Antibody Fv variants against the FAD assembly factor SdhE

The binder covers a mostly helical, arginine-rich surface of SdhE, an FAD assembly factor from Pseudomonadota. The patch runs from a helix near the N-terminus, which presents a tryptophan among basic side chains, through a short loop and onto the next helix.

Target sequence: MDDEIELRKLRWRCRRGMRELDQLLGRWLEQCWRQSPTHERALFLQLLDSEDDRLWRWFLGHEVPEDAGLADLIARIRALPD

Starting Fv: VH: QVQLVESGGGVVQPGRSLRLSCAASGFTISDDRMHWVRQAPGKGLEWVAVIFLNGNIKYSVDSVKGRFTISRDNSKNTLFLQMNSLRAEDTAVYYCAKEEHTFGSPLGLDVWGQGTTVTVSS VL: QSVLTQPPSVSAAPGQKVTISCSGSSSLDDDFKVSWYQQLPGTAPKLLIYDNNKRPSGIPDRFSGSKSGTSTTLGITGLQTGDEADYYCGTIDYSNAQWVFGGGTKLTVL

This is the structural model for those sequences.
């Protein structure tokens, strides 16, 4: 998939219906996607495939994903400046 | 209950400008993707523009690029369509619509206003 | 040409079933999602089906949707005279960063 076409599709996919979650995912997409290496993009796609209630628990820190790569990505998304 | 009410339509000459408004109630307008869709007399639906939750992300149909601008005022919970350099082919009923959201997919436009009519004629 | 292609009209008698097709062009992703809209005469469109086959609250189950590859259909059973309307399919064309509608299908109940 063309990088620009994939970015446009991901802009729609970052809408999960919870304001804070949507802001976190969308901010990482706009700030980081274009310059991320292939493995980090794959982790972000894996993250977007997760159910919303699980994503929210991860981002609140109430649950840690088993995948260390996902855990690291979540921490980096949370650390992005507003 | 979610509701959208459009206003600002009228009869204008080609080359003039109009600004359409869409007042939202029952939800916060910046929480959803918002759209303008138009329908020329006797014709089908034509999508015009979208604004994302991030108000800097906007798309529009090619025929209106450079002439129409979608925007919103969050303090008034209101969506706008600024229409410049109007042409006869812009004559239509203009609807605002709220996009349905589910897990990871844009699915449809679930709430529509009743429309406001724009007529561009000399 | 058209990203979504619909027949211009269909008709059937009250009580019968009708299907309305909507075919996606090759410009769409293989997994594109379709929504369907009913527009009664003189009214705004109303969402009937989203995510290919799901109904919003308040839409009766005699309206159904399906998708196989690029071929999508809206099914209406138990036709009523009040179903006489224009029907549109819609989707996102990511290649062109646009929402798109089919040309619409006029349903006549005879």
């Amino acid at each position: 998939m063309d990088d620009e076409i994939e970015l446009r599709k991901l802009r729609w996919r970052c809408r999960r219906g919870m304001r804070e979650l949507d802001q976190l995912l969308g901010r990482w997409l706009e700030q980081c996607w274009r310059q991320s290496p292939t493995h980090e993009r794959a982790l972000f796609l894996q993250l977007l495939d997760s159910e919303d209630d699980r994503l929210w628990r991860w981002f609140l820190g109430h649950e840690v994903p088993e995948d260390a790569g996902l855990a690291d990505l979540i921490a980096r998304i949370r650390a992005l400046p507003d | 209950q979610v509701q959208l009410v459009e206003s600002g339509g009228g009869v204008v000459q080609p080359g003039r400008s109009l600004r359409l408004s869409c007042a939202a109630s029952g939800f916060t307008i910046s929480d959803d993707r918002m759209h303008w869709v138009r329908q020329a007399p006797g014709k089908g639906l034509e999508w015009v523009a979208v604004i994302f939750l991030n108000g800097n992300i906007k798309y529009s149909v090619d025929s209106v690029k450079g002439r129409f601008t979608i925007s919103r005022d969050n303090s008034k919970n209101t969506l706008f369509l600024q229409m410049n350099s109007l042409r006869a082919e812009d004559t239509a009923v203009y609807y605002c619509a709220k996009e349905e959201h589910t897990f990871g997919s844009p699915l449809g436009l679930d709430v529509w206003g009743q429309g406001t009519t724009v007529t561009v004629s000399s | 040409q058209s990203v979504l292609t619909q027949p211009p009209s269909v008709s059937a008698a009250p009580g019968q079933k009708v299907t309305i097709s909507c075919s996606g062009s090759s410009s769409l992703d293989d997994d594109f999602k379709v929504s369907w809209y009913q527009q009664l005469p003189g009214t705004a469109p109303k969402l009937l089906i989203y995510d290919n086959n799901k109904r919003p609250s308040g839409i009766p189950d005699r309206f159904s949707g399906s998708k196989s590859g690029t071929s999508t259909t809206l099914g209406i059973t138990g036709l009523q005279t009040g179903d006489e309307a224009d029907y549109y399919c819609g989707t996102i064309d990511y290649s062109n960063a646009q929402w798109v509608f089919g040309g619409g299908t006029k349903l006549t109940v005879l």

All structures, and every verdict on whether binding rises, falls or holds, are computed rather than measured. Binder residues carry H: or L: for the heavy or light chain, and target residues have no prefix. Numbering is sequential along each chain, not by an antibody scheme. Each mutant is built on and compared with the parent sequence, the best design up to that point.

1. Predicted affinity after L:Asp29Asn is reduced, and the parent sequence stays. In CDR-L1 the aspartate forms a salt bridge with Lys9, which the neutral amide cannot reproduce. Lost charge is a plausible cause, although the mutant cannot be placed reliably on the target.

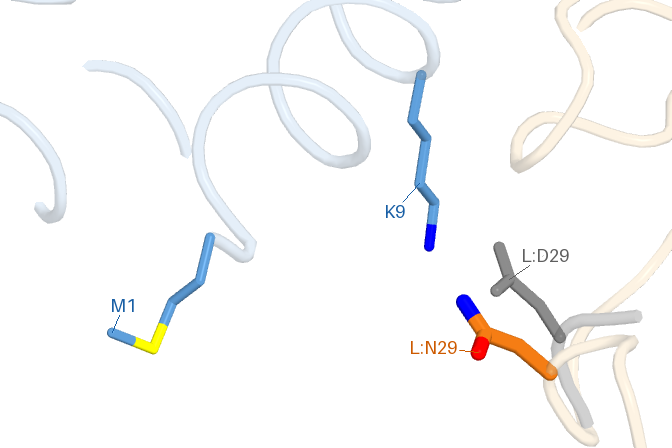
L:Asp29Asn with Met1 and Lys9, showing the old side chain in gray, the new one in orange and target residues in blue. Dashes in these pictures mark polar contacts in a single prediction; a bond that most other predictions lack is treated as absent in the text.

2. The binder with H:Tyr59Glu + H:Glu100Gly is predicted to outbind the parent sequence, and replaces it. In CDR-H2, H:Tyr59 hydrogen-bonds to Arg11 and rests against Trp12, whereas the glutamate pairs with Arg8. Position H:100, in CDR-H3, makes no lasting contact in either form. Elsewhere H:His35 and H:Val50 meet Trp12, while the H:Glu99 hydrogen bond to Trp12 and the L:Asp29 salt bridge are among the losses. Glycine may let the loop settle differently, but neither change can be credited alone.

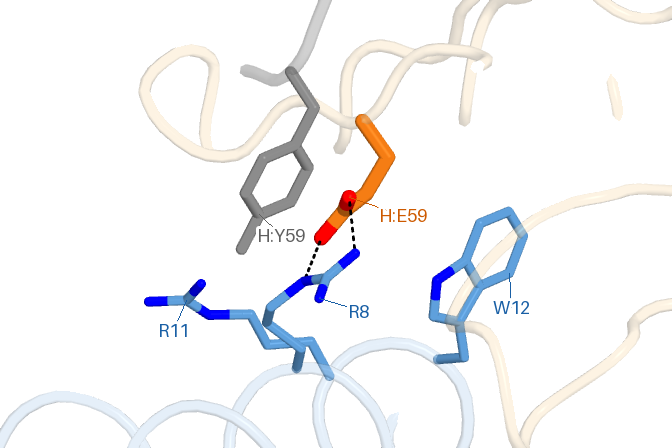
H:Tyr59Glu with Arg8, Arg11 and Trp12 of the target.

3. With H:Arg33Asn + H:Leu53Tyr, the complex is expected to be about as stable as before, so the parent sequence stands. H:Arg33 in CDR-H1 lies against Trp12 and Arg15 and hydrogen-bonds to the Trp12 backbone, while asparagine only grazes them. In CDR-H2, tyrosine turns the leucine's marginal contact with Arg15 into packing against Arg15 and Asp22, with a hydrogen bond to the Asp22 backbone. Gains and losses seem to cancel.

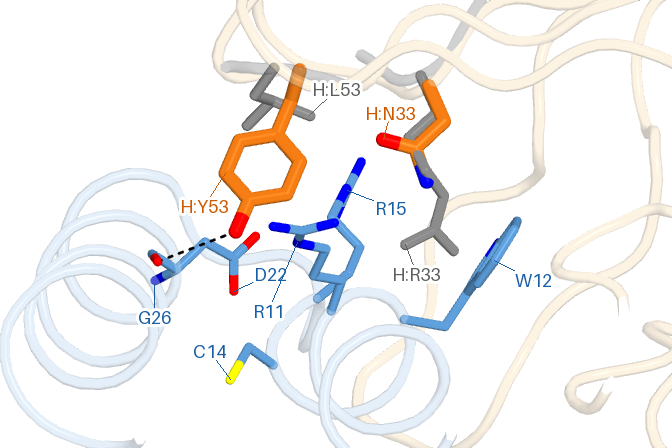
H:Arg33Asn + H:Leu53Tyr with target residues including Trp12, Arg15 and Asp22.

4. H:Leu53Tyr + H:His101Val is predicted to make the binder less potent than the parent sequence, and is set aside. The tyrosine reaches Asp22 but forms no hydrogen bond. In CDR-H3, H:His101 covers the loop from Arg15 to Gly17 and bonds to the Arg16 backbone. Valine, with no polar side-chain group, keeps Arg15 and Gly17 but releases Arg16. Either change could contribute.

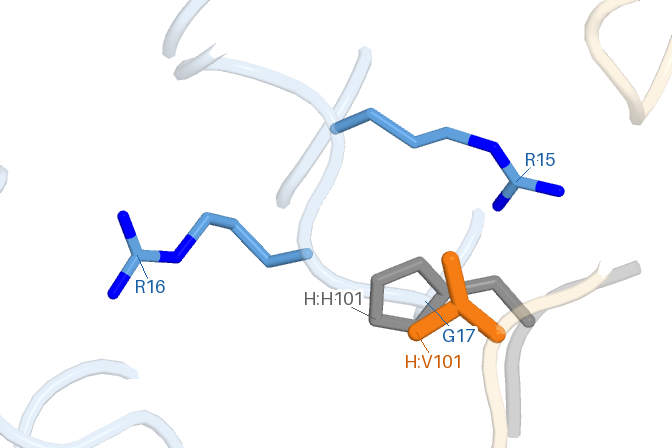
H:His101Val beside Arg15, Arg16 and Gly17 of the target.

5. The binder bearing H:Leu53Tyr + H:Glu59Tyr + H:His101Val is modelled to hold the target less well than the parent sequence, which is kept. H:Tyr59 trades the Arg8 salt bridge for its original contacts with Arg11 and Trp12. H:Tyr53 and H:Val101 pack only against Arg15, and the hydrogen bonds from H:101 and H:Arg33 to the target backbone disappear. Restoring H:Tyr59 is not enough to rescue the previous pair.

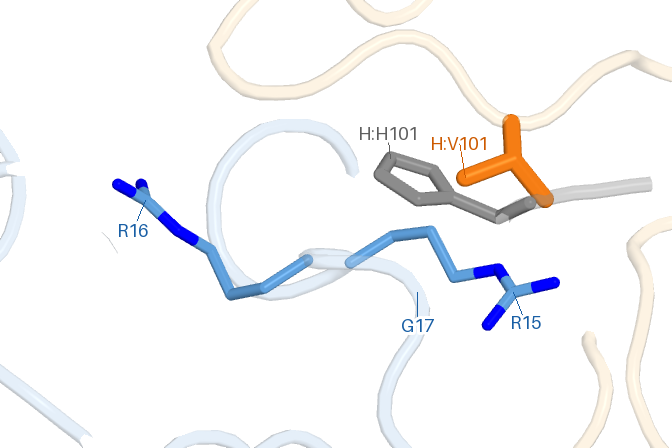
H:His101Val in this mutant, with the target's Arg15, Arg16 and Gly17.

6. Computed affinity after H:Leu53Tyr alone is reduced, and the leucine stays. The ring gains contact with Asp22, but H:His101 loses Arg16, H:Ile57 loses Glu30, and H:Arg33 ends up close to Arg15. My reading is that the larger ring fits poorly while H:33 is arginine, bringing positive charges together.

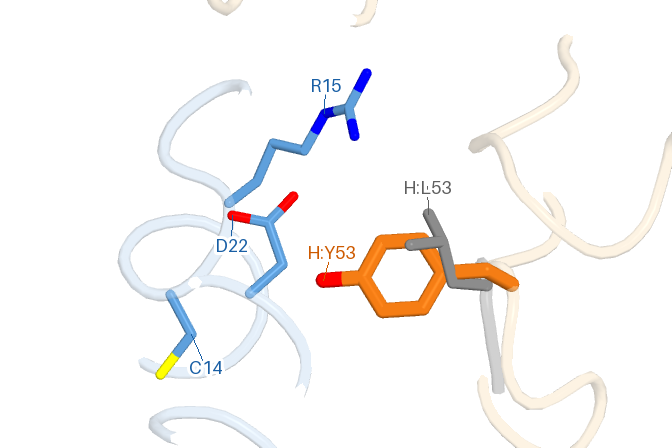
H:Leu53Tyr with Cys14, Arg15 and Asp22 of the target.

7. The binder with H:Asp31Trp + H:Phe103His + L:Tyr94Ile is predicted to fall far short of the parent sequence, and is dropped. In the parent, H:Asp31 pairs with Arg19, H:Phe103 lies against Met18, Asp52, Asp53 and Trp56, and L:Tyr94 contacts Trp12 and Arg13. CDR-H1, CDR-H3 and CDR-L3 are thus altered at once, and with no dependable model of the new complex the loss cannot be apportioned.

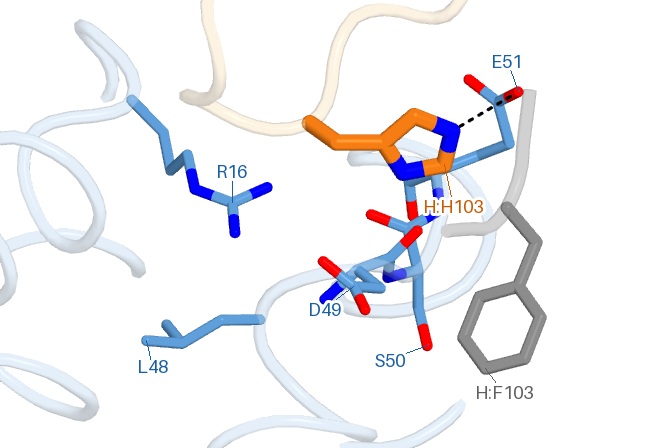
H:Phe103His with Arg16 and Leu48 to Glu51, the parent binder superimposed on the mutant's pose.

8. If the binder acquires H:Leu53Gln + H:Ile57Val, the complex is expected to be far less stable, so neither is kept. Both sit in CDR-H2, where the leucine brushes Arg15 and the isoleucine packs against Arg11 and Glu30. Reduced hydrophobic surface may matter, but the mutant's placement is too uncertain to tell.

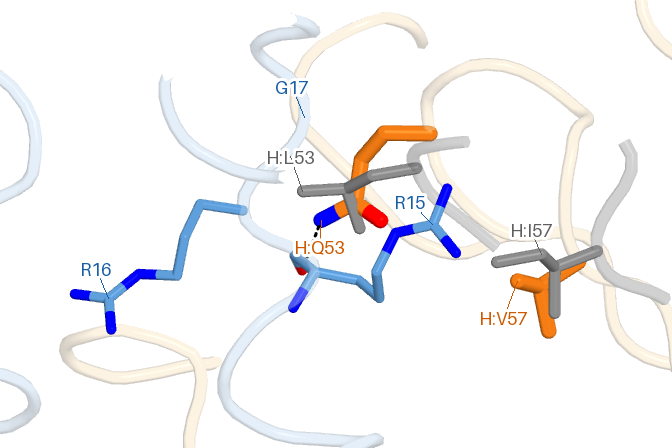
H:Leu53Gln + H:Ile57Val with Arg15, Arg16 and Gly17, the parent binder overlaid on the mutant's pose.

9. H:Arg33Asn + H:Leu53Tyr + H:His101Val is predicted to make the binder more potent, and this becomes the parent sequence. The asparagine gives up the arginine's close hold on Trp12 and Arg15. The tyrosine packs against Arg15 and Asp22 and bonds to the Asp22 backbone, while the valine covers Arg15 and Arg16 without the histidine's hydrogen bond. H:Glu99 now bonds to Trp12 and Arg15, and L:Asp29 regains Lys9, though H:Glu59 loses Arg8. This mutant differs from mutant 4 only by the asparagine and from mutant 3 only by the valine, so each appears to help when the other two changes are present.

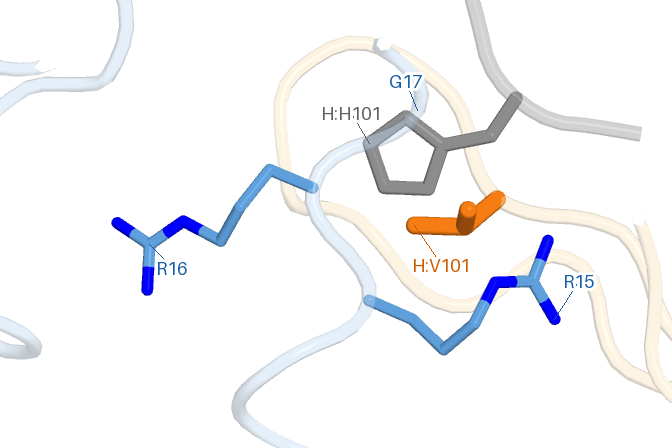
H:His101Val against the target loop of Arg15, Arg16 and Gly17.

10. The binder bearing H:Glu59Tyr is modelled to grip the target better than the parent sequence, and is carried forward. The glutamate by now only skims Arg11, whereas tyrosine hydrogen-bonds to it and sets its ring against Trp12. With no salt bridge left to sacrifice, unlike in mutant 5, the exchange probably costs little. It also raises the possibility that mutant 2 owes its gain to the glycine.

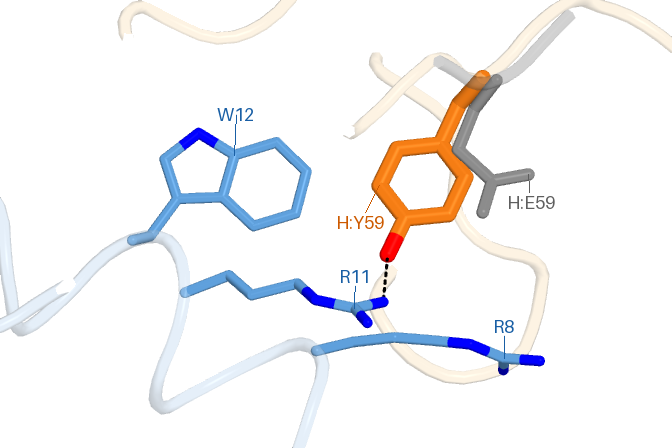
H:Glu59Tyr with Arg8, Arg11 and Trp12 of the target.

11. Predicted affinity after H:Asp32Glu + H:Glu99Asp is reduced, and the parent sequence stays. Either acid at H:32 in CDR-H1 forms a salt bridge with Arg15. At H:99 in CDR-H3, the backbone bond to Arg15 survives but the hydrogen bond to Trp12 does not. Aspartate may be too short to reach the indole, though that change is not tested alone.

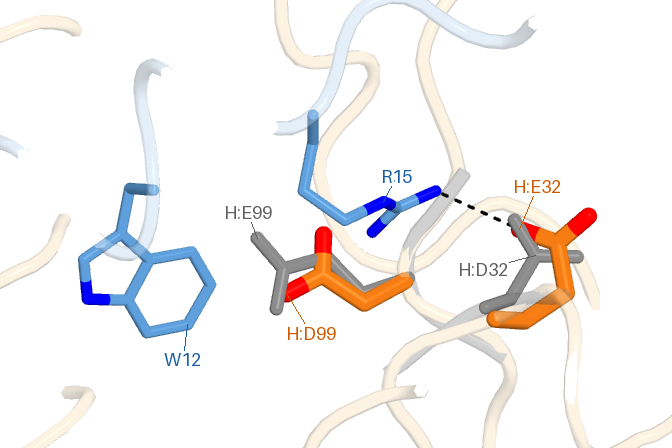
H:Asp32Glu + H:Glu99Asp with the target's Trp12 and Arg15.

12. The binder with H:Asn33Asp is predicted to underperform the parent sequence by a wide margin, and is dropped. The asparagine packs against Arg15, so an acid might look attractive, yet no trustworthy binding geometry emerges. The contacts do not explain this, although repulsion from H:Asp31, H:Asp32 and H:Glu99 is conceivable.

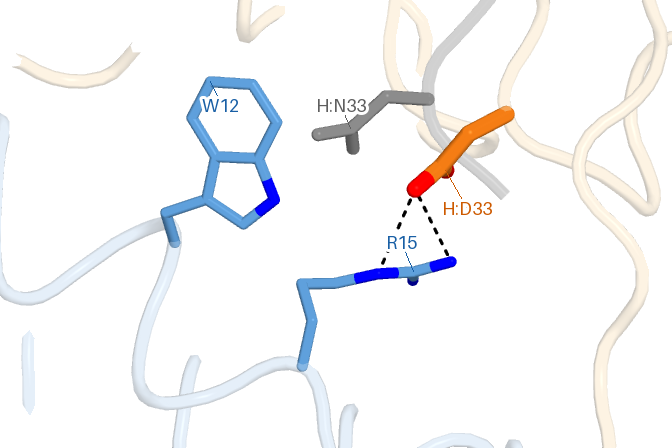
H:Asn33Asp with the target's Trp12 and Arg15.

13. With L:Ile92Arg, the complex is expected to be much less stable, and the isoleucine is retained. Both side chains reach Trp12 from CDR-L3, so the contacts alone give no reason. I suspect a penalty for burying charge where a compact hydrophobic residue meets the indole.

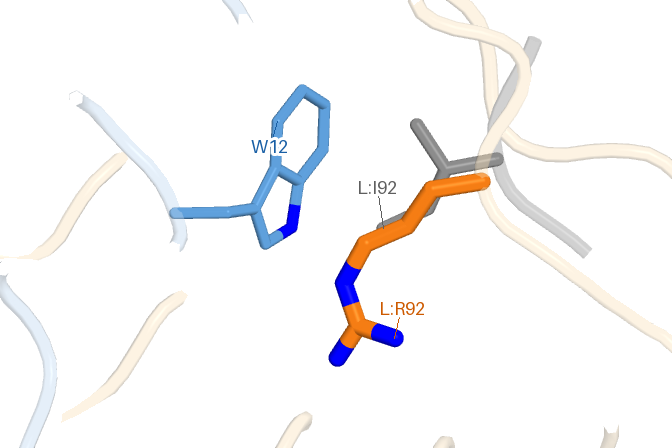
L:Ile92Arg beside Trp12 of the target.

14. L:Ala97Ser is predicted to leave the binder less potent than the parent sequence, and is not kept. This CDR-L3 alanine sits against Arg8, and serine preserves that contact while adding a hydrogen bond. The new bond perhaps fails to repay the cost of stripping water from the hydroxyl.

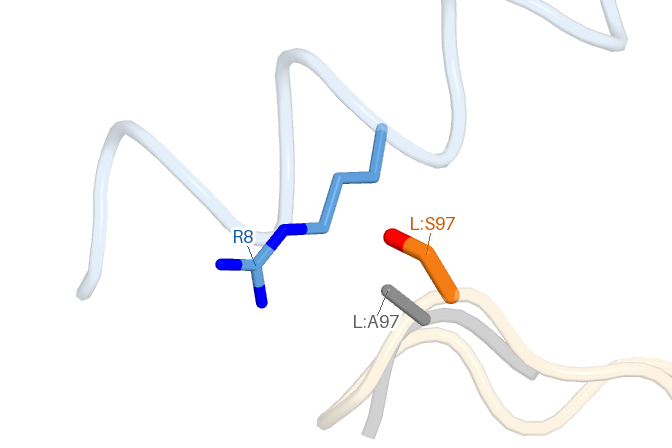
L:Ala97Ser beside Arg8 of the target.

15. The binder bearing L:Ala97Leu is modelled to stick far less well than the parent sequence, so alanine remains. Leucine still contacts Arg8, and no lost interaction accounts for the drop. Together with the serine result, this suggests a tight space suited to a small nonpolar group.

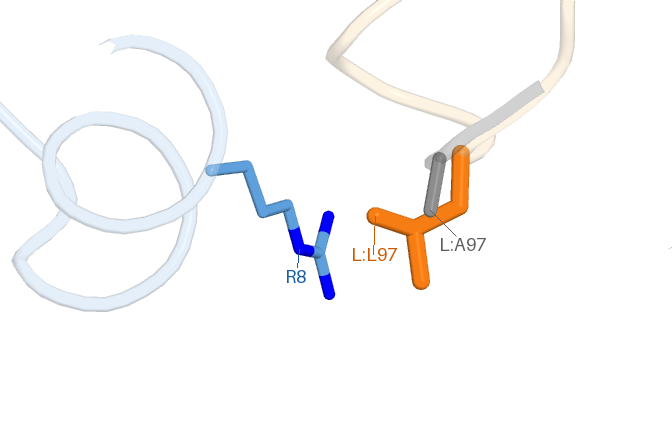
L:Ala97Leu beside Arg8 of the target.

16. Computed affinity after H:Phe52Trp + L:Asp29Gln is greatly reduced, and the parent sequence stands. In CDR-H2, tryptophan keeps the phenylalanine's contacts with Arg11 and Trp12 and adds Arg15, but H:Val101 slips from Arg15 and Arg16 to Gly17, and H:Glu99 loses its bond to Arg15. The glutamine gives up the Lys9 salt bridge and touches Ile5 instead. The lost charge echoes mutant 1, though the bulkier ring may share the blame.

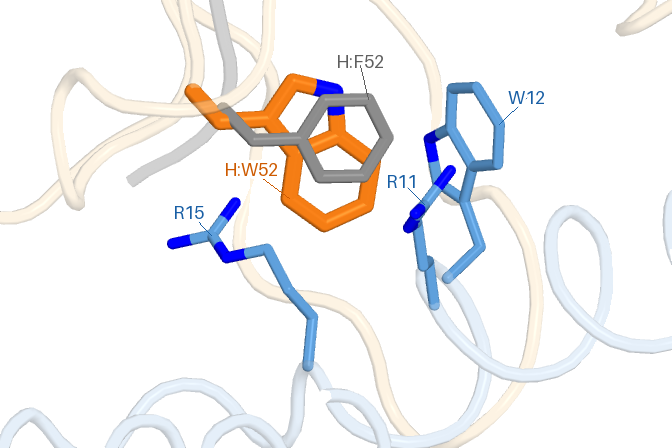
H:Phe52Trp with Arg11, Trp12 and Arg15 of the target.

The best design is mutant 10, predicted to bind far better than the start. It carries H:Arg33Asn + H:Leu53Tyr + H:Glu100Gly + H:His101Val, with H:59 back to tyrosine, and its interface is modelled with confidence.

Final Fv: VH: QVQLVESGGGVVQPGRSLRLSCAASGFTISDDNMHWVRQAPGKGLEWVAVIFYNGNIKYSVDSVKGRFTISRDNSKNTLFLQMNSLRAEDTAVYYCAKEGVTFGSPLGLDVWGQGTTVTVSS VL: QSVLTQPPSVSAAPGQKVTISCSGSSSLDDDFKVSWYQQLPGTAPKLLIYDNNKRPSGIPDRFSGSKSGTSTTLGITGLQTGDEADYYCGTIDYSNAQWVFGGGTKLTVL

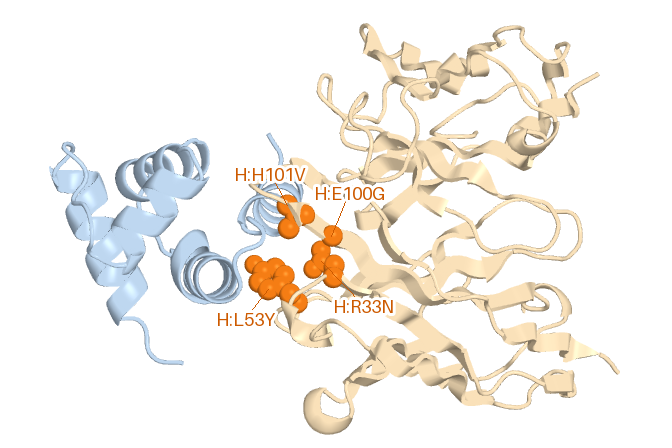
The whole final complex, with the target pale blue, the binder pale orange and side chains that differ from the start as orange spheres.

Against this surface, the predictions favor surrounding Trp12 with aromatic and hydrophobic side chains, namely H:Phe52, H:Tyr59, L:Ile92 and L:Tyr94, with hydrogen bonds from H:Glu99 to Trp12 and from H:Tyr59 to Arg11. They favor acids facing the neighboring basic residues: L:Asp29 at Lys9, H:Asp32 at Arg15 and H:Asp31 at Arg19. Around Arg15 they favor neutral H:Asn33, aromatic H:Tyr53 and compact H:Val101 as a set, and against Arg8 a small alanine at L:97. They argue against neutralizing L:29, placing arginine at L:92, adding bulk or polarity at L:97, and combining H:Tyr53 with H:Arg33. Basic as the site is, they also strongly disfavor aspartate at H:33, so acids need to be placed individually.